Designing an antibody Fv against a helix-turn-helix regulator

A glycine, its backbone unshielded by any side chain, sits in a loop between helices at the centre of this site. The target is a helix-turn-helix transcriptional regulator from Eubacteriales.

Target sequence: MTYNDNIKRLREQHGMSQAEVANAIGVSKAAVCGWELGNKTLSIANLCCLADLFLVTTDEILGRRSK

Starting Fv: VH: EVQLVESGGGLIQPGGSLRLSCSASEFTFSDYPMTWVRQAPGKGLEWVSIIYSDGYTNYADSVKGRFSISRDDSRNTLYLQMNSLRAEDTAVYYCARAGDDDESDSGQLTFDIWGQGTMVTVSS VL: QSALTQPPSASGSPGQSVTISCTGTRSLAGRFDHVSWYQQHPGKAPKLIISEATKRPSGVPARFSGSKSGNRASLTVSGLQTEDEADYYCSSNDIILGAWVFGTGTKVTVL

Modelled complex:
């Protein structure tokens, strides 16, 4: 399971638009869109910000362990 | 030459209202979030509000419920409606573009273009 | 509530280096990887000089450099010149509030 699909799923589960996620972590809407489409690299800093925003572990976003 | 020009500042009594404008030129205004940052005389910078091109807005707690940010992409203009003004709202108000560096992979928004500011004075 | 703390002042002679710290509180969920720095001369608008803690926008002199470690970011101005006399602000996004926060500001004086 790719982190792109996990980001989109978590955002939709939280009822958030891409702009709402972008504002919450201080990035452009285009960055969020790029992560979800798989055409933009996700930095460690943004991975941690998304985990904090969605109240999940970074492993859950990355699709590691505990499947 | 990319430019932002603020207008609409002035002297107002407490409880009054003002509307600030910020005219943008030489970039695709609709591609960027736009923001207001203020600076009281002799003090530091304070973020006020942001608006994304899809209409999402957010505000500093100190101005929530009193200030309203808006944009007209057809006129390349950003607005700040300020109501119920207080003495602590006295500041230079800067318009700024929130851009990301195209050499950056992070997508971090920074305030990369600023206007020269417009002064708002709230005094009896 | 959370703030980015900077020393109120710093000074150096021409040609020397000055380093300014920016320290966040635990309530700032933002990472110091996303710290930006702004320079402001008296009576002028701020100017972005560092993004992503360490990156210089085009046109910013190489004598400006940024670094990060833990909850601390630093701006170093090497080869100090008289025009570097200005106020300097760090900034980051507060993920809890979805808001931008500016540091308390540092006045750099060139002796």
């Amino acid at each position: 399971m790719t982190y792109n699909d996990n980001i989109k799923r978590l955002r939709e589960q939280h009822g958030m638009s891409q702009a709402e996620v972008a504002n919450a972590i201080g990035v452009s809407k285009a960055a969020v869109c790029g992560w979800e489409l798989g055409n933009k690299t996700l930095s460690i800093a943004n991975l941690c910000c998304l985990a904090d925003l969605f109240l999940v572990t970074t492993d859950e976003i990355l699709g590691r362990r505990s499947k | 030459e990319v430019q932002l020009v603020e207008s609409g500042g002035g002297l107002i009594q407490p409880g009054g209202s003002l509307r600030l404008s910020c005219s943008a030129s030489e970039f695709t205004f609709s591609d960027y979030p736009m923001t207001w940052v203020r600076q009281a005389p002799g003090k530091g910078l304070e973020w006020v509000s942001i608006i994304y091109s899809d209409g999402y807005t957010n505000y500093a707690d100190s101005v929530k419920g009193r200030f309203s940010i808006s944009r007209d992409d057809s006129r390349n203009t950003l607005y700040l409606q300020m109501n119920s003004l207080r003495a602590e709202d006295t500041a230079v108000y800067y318009c700024a573009r929130a851009g990301d560096d195209d050499e950056s992979d992070s997508g971090q928004l920074t305030f990369d273009i600023w206007g020269q500011g417009t002064m708002v004075t709230v005094s009896s | 509530q959370s703030a980015l703390t900077q020393p109120p002042s710093a000074s150096g002679s021409p040609g020397q280096s000055v380093t300014i710290s920016c320290t966040g509180t635990r309530s700032l969920a933002g990472r110091f990887d996303h710290v930006s720095w702004y320079q402001q001369h008296p009576g002028k608008a701020p100017k972005l000089i560092i993004s992503e803690a360490t990156k210089r926008p085009s046109g910013v002199p190489a004598r400006f450099s940024g670094s990060k470690s833990g909850n601390r970011a630093s701006l170093t101005v090497s080869g100090l010149q008289t025009e570097d006399e200005a106020d300097y602000y760090c900034s980051s996004n507060d993920i809890i509030l979805g808001a931008w926060v500016f540091g308390t500001g540092t006045k750099v004086t060139v002796l």

Nothing here is measured in a laboratory: structures are modelled, and each outcome is a computed judgement of the interface. Binder residues carry HC (heavy chain) or LC (light chain), numbered sequentially along each chain; unprefixed residues are the target's. Each variant is built on, and compared with, the incumbent, the best design so far.

1. What do HC Y52L and LC N93L do? HC Tyr52 packs against Ala22 and Asn23 and hydrogen-bonds to the backbone of Asn23 and Val27; LC Asn93 lies against Ile25 and Gly26. Prediction: the variant binds much more weakly. LC Leu93 keeps those neighbours, while HC Leu52 packs only on Ala19. Losing the ring and hydroxyl is a plausible cause, though neither mutation is isolated.

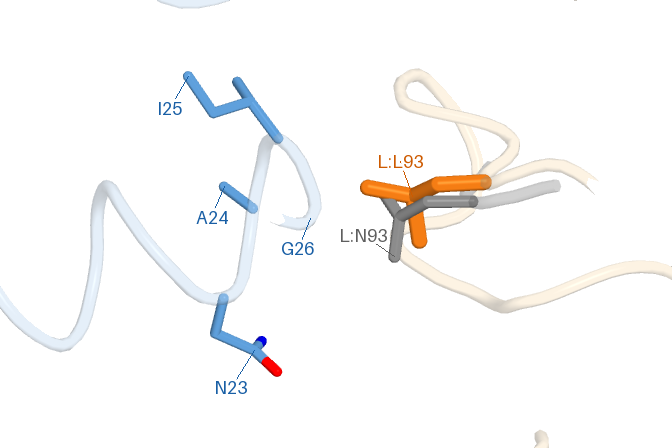
LC N93L beside target Asn23 to Gly26, with the old side chain gray, the new one orange and target residues blue. Throughout, dashed lines are the polar contacts of just the one model drawn; some don't hold up in repeat predictions, and the text doesn't count them.

2. How do HC D54T and HC D105E fare? HC Asp54 forms a salt bridge with Lys29, and HC Asp105 grazes Lys40 and Thr41. Prediction: a large loss. The model cannot place the variant reliably, so there are no contacts to explain the result.

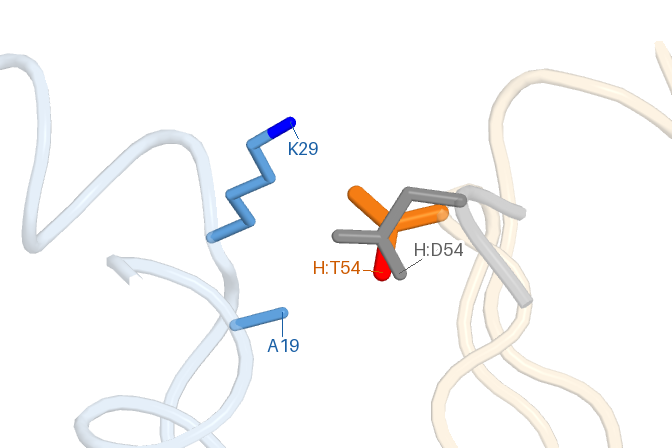
HC D54T, overlaid on the incumbent's pose, with target Ala19 and Lys29.

3. What follows from LC I95A? LC Ile95 rests on Ile25, Cys49 and Leu53. Prediction: affinity is lower. Alanine only brushes Ala24, and its methyl group is probably too short to cover this hydrophobic patch.

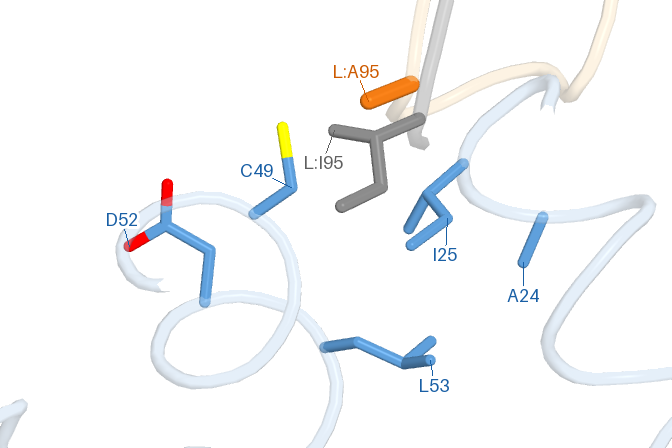
LC I95A with target Ile25, Cys49 and Leu53.

4. What about HC N58T with LC G98R? HC Asn58 just reaches Asn23, and LC Gly98 skims Asn23 and Ala24. Prediction: the variant binds more tightly and becomes the incumbent. HC Thr58 stays marginal, while LC Arg98 packs on Ala24 and hydrogen-bonds through its backbone to Asn23. Closer contact with this helix end may help, but the credit belongs to the pair.

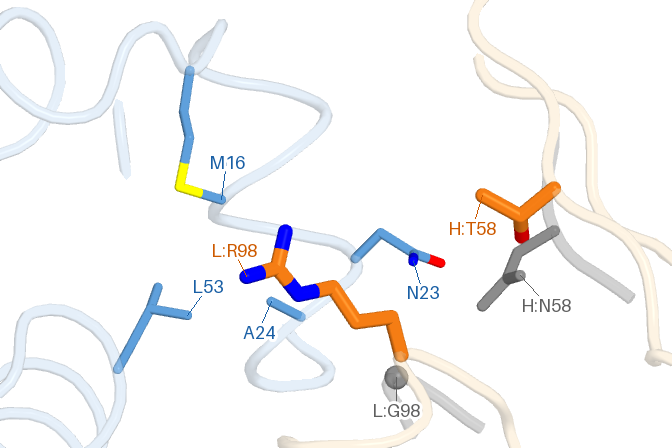
LC G98R and HC N58T near target Asn23 and Ala24.

5. Where do LC D33S and LC I95Y lead? LC Asp33 packs on Ala45, and LC Ile95 covers Ile25, Cys49 and Leu53. Prediction: a weaker binder. LC Ser33 hardly meets Ala45. LC Tyr95 keeps Cys49 and hydrogen-bonds to Asp52, but leaves Ile25 and Leu53; elsewhere, the Lys29 salt bridge disappears. The ring may fit the patch poorly, although either mutation could be responsible.

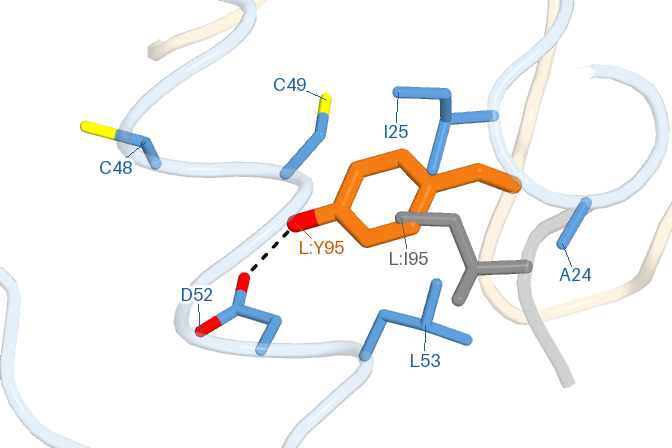
LC I95Y with target Ile25, Cys49, Asp52 and Leu53.

6. What does HC Y52W change? In the incumbent, HC Tyr52 packs on Ala22 and Asn23. Prediction: the modelled interface improves, and tryptophan is carried forward. It adds packing on Ala19 and Lys29 and a hydrogen bond to Asn23. The broader ring probably fills this surface better, and the gain comes even though HC Asp54 loses its salt bridge.

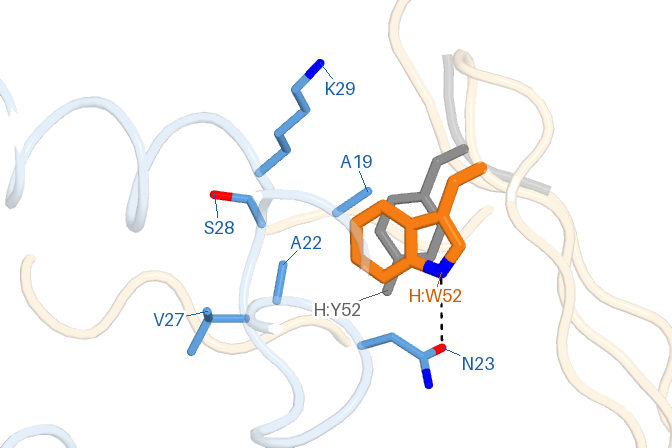
HC Y52W among target Ala19, Ala22, Asn23 and Lys29.

7. What happens with HC W52Y and LC I95Y? HC Trp52 spans Ala19, Ala22, Asn23 and Lys29, while LC Ile95 sits on its hydrophobic patch. Prediction: affinity is far lower. HC Tyr52 packs only on Asn23, and LC Tyr95 again trades Ile25 and Leu53 for Asp52. Undoing the tryptophan gain likely explains part of the drop, and the bond to Asp52 does not rescue it.

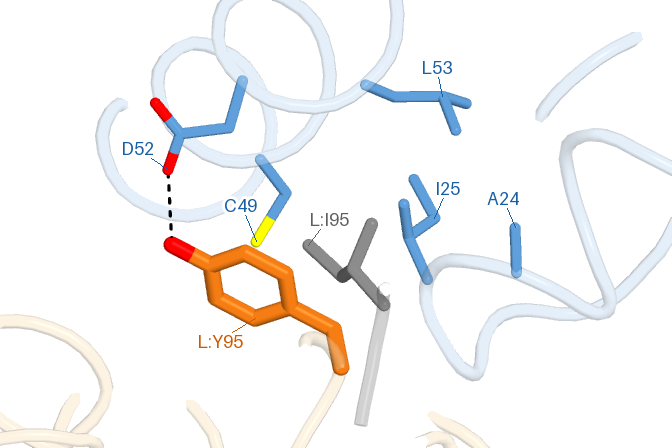
LC I95Y beside target Ile25, Cys49, Asp52 and Leu53.

8. How do HC Y56T and LC R98S compare? HC Tyr56 lies along Ala19, Glu20 and Asn23, and LC Arg98 packs on Ala24. Prediction: binding is about the same, so the incumbent stays. HC Thr56 retains only Ala19, but the Lys29 salt bridge returns. LC Ser98 packs on Ala24 and bonds to Asn23 through its backbone, suggesting that arginine's charge is dispensable.

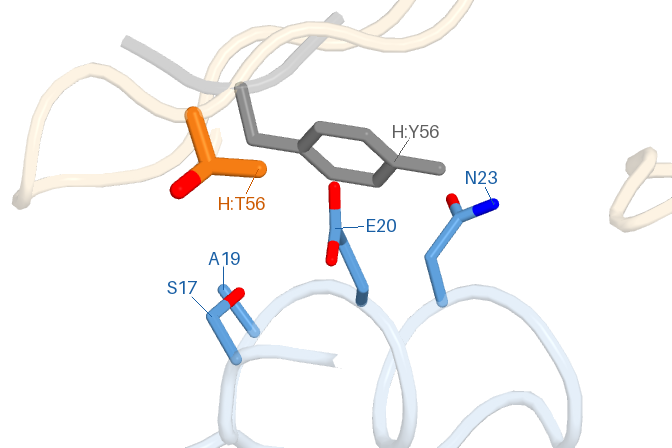
HC Y56T with target Ala19, Glu20 and Asn23.

9. What comes of HC D105Q and LC N93Y? The HC Asp105 backbone hydrogen-bonds to Lys40; LC Asn93 bonds to the Asn23 backbone and packs on Ile25 and Gly26. Prediction: the modelled interface deteriorates sharply. LC Tyr93 keeps these contacts and adds Ala24, but HC Gln105 loses its bond, as does HC Trp52 with Asn23. Crowding or the lost charge could be responsible.

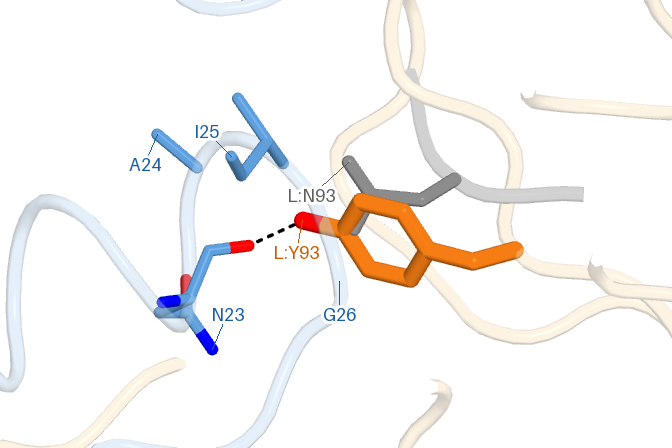
LC N93Y against target Asn23 to Gly26.

10. What is the effect of HC P33A with HC S106D? HC Pro33 has no steady target contact, and HC Ser106 bonds to Asn46 through its backbone. Prediction: a gain, and both mutations enter the incumbent. HC Asp106 keeps that bond and adds side-chain hydrogen bonds to Ser43 and Asn46, whose donors suit a carboxylate. HC Ala33 makes no steady contact either, but may contribute indirectly.

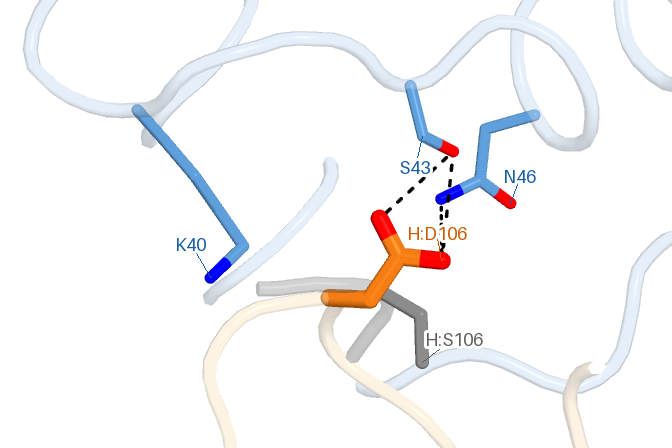
HC S106D with target Lys40, Ser43 and Asn46.

11. What does LC R31G do? LC Arg31 hydrogen-bonds to Asn46 and the Ile25 backbone and packs on Cys49. Prediction: affinity is essentially unchanged, and arginine stays. Glycine makes no lasting contact, while LC Ala29 now packs on Ile25. That adjustment may compensate, or arginine's contacts may be worth less than they appear.

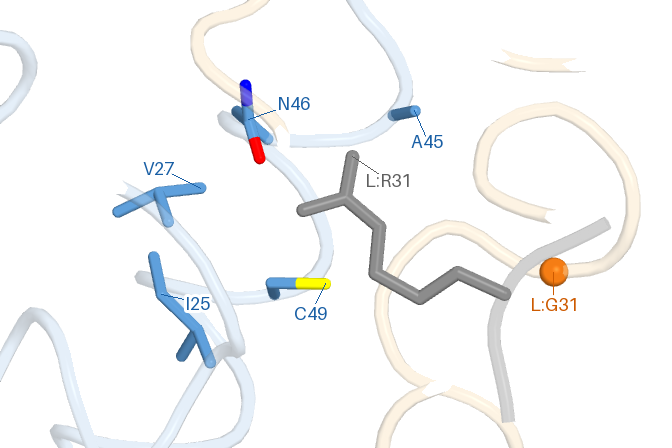
LC R31G near target Ile25, Asn46 and Cys49.

12. How does HC Y56F fare? HC Tyr56 packs on Ala19, Glu20 and Asn23. Prediction: a comparable binder, leaving the incumbent in place. Phenylalanine covers the same residues, so the hydroxyl seems to add little.

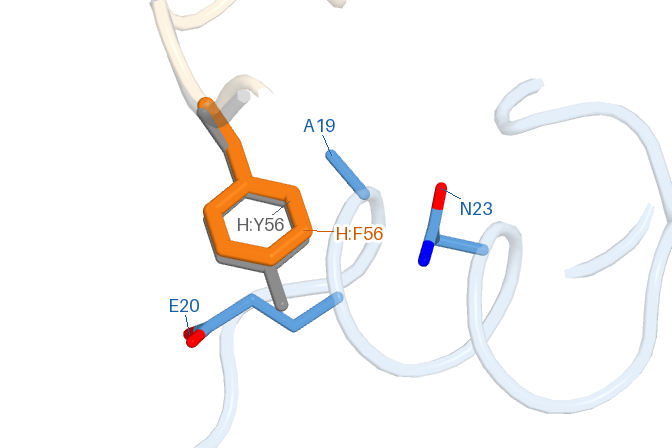
HC Y56F along target Ala19, Glu20 and Asn23.

13. What about HC L109N with LC H34K? HC Leu109 pairs backbone to backbone with Gly26 and packs on Val27 and Ser28; LC His34 lightly touches Gly26, Val27 and Asn46. Prediction: much weaker binding. No dependable pose emerges. Added polarity and charge beside the central loop may be costly, but no contacts are available to confirm this.

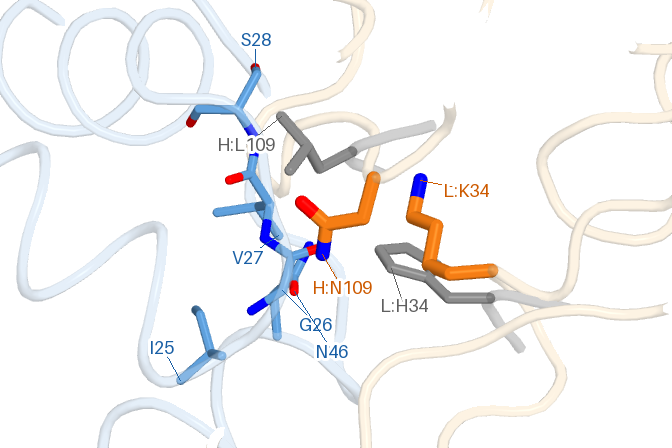
HC L109N and LC H34K, overlaid on the incumbent's pose, near target Gly26, Val27, Ser28 and Asn46.

14. Where do HC L109I and LC R31T lead? HC Leu109 holds the Gly26 to Ser28 loop, and LC Arg31 reaches Ile25, Asn46 and Cys49. Prediction: affinity is lower. HC Ile109 preserves the loop contacts and adds packing on Gly26, while LC Thr31 loses steady contact. Since glycine is tolerated there, arginine's absence alone is an unlikely explanation. Either new branched side chain might shift its loop: HC Trp52 leaves Lys29, and HC Asp54 loses a bond to Ser17.

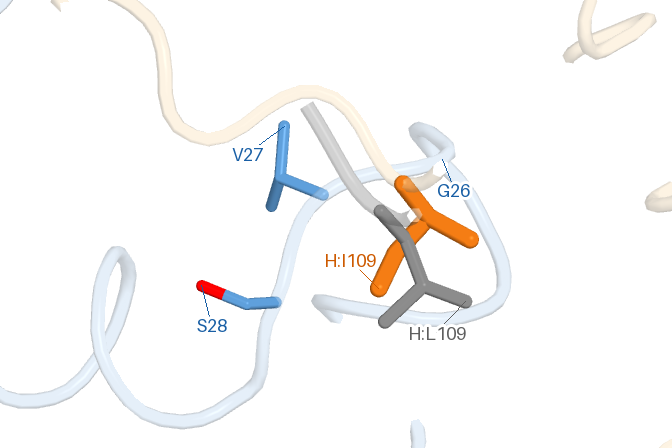
HC L109I with target Gly26, Val27 and Ser28.

15. What follows from HC D54G and LC R98N? HC Asp54 hydrogen-bonds to Ser17, and LC Arg98 packs on Ala24. Prediction: a large loss. The variant's placement is too uncertain to read contacts from. Both variants that replace HC Asp54 end this way, hinting that it matters, but each carries a second mutation.

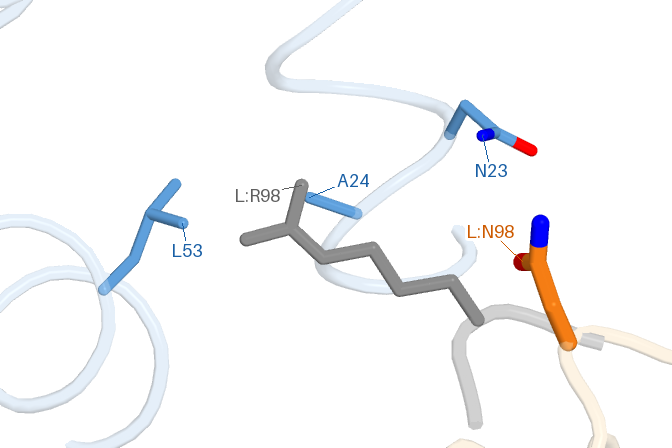
LC R98N near target Asn23, Ala24 and Leu53.

The best design overall is variant 10, which carries HC P33A, Y52W, N58T and S106D with LC G98R. Its interface is confidently modelled, and it is predicted to bind much more tightly than the starting Fv.

Final Fv: VH: EVQLVESGGGLIQPGGSLRLSCSASEFTFSDYAMTWVRQAPGKGLEWVSIIWSDGYTTYADSVKGRFSISRDDSRNTLYLQMNSLRAEDTAVYYCARAGDDDESDDGQLTFDIWGQGTMVTVSS VL: QSALTQPPSASGSPGQSVTISCTGTRSLAGRFDHVSWYQQHPGKAPKLIISEATKRPSGVPARFSGSKSGNRASLTVSGLQTEDEADYYCSSNDIILRAWVFGTGTKVTVL

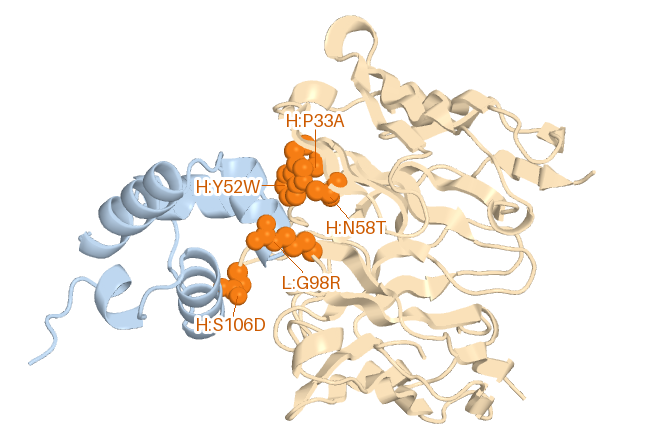
The final complex, with the target pale blue, the binder pale orange and side chains that differ from the start as orange spheres.

What does this target want? The predictions favor tryptophan at HC 52, spread across Ala19, Ala22, Asn23 and Lys29, and a branched hydrophobe such as isoleucine at LC 95, facing Ile25. Single mutations support both choices. In the central loop, the backbones of HC Leu109 and HC Gly107 pair with Gly26 and Ser28, and HC Asp100 also bonds to Ser28.

On evidence from paired mutations, the predictions also favor aspartate at HC 106 for Ser43 and Asn46, together with HC Ala33, and HC Thr58 together with LC Arg98 beside Asn23 and Ala24. They lean toward keeping HC Asp54, HC Asp105, HC Leu109 and the small, polar LC Asn93. HC 56, LC 31 and LC 98 each tolerate some substitution. The choices to avoid, in these models, are smaller side chains at HC 52, alanine or tyrosine at LC 95 and, more tentatively, added polarity or charge at HC 109 and LC 34.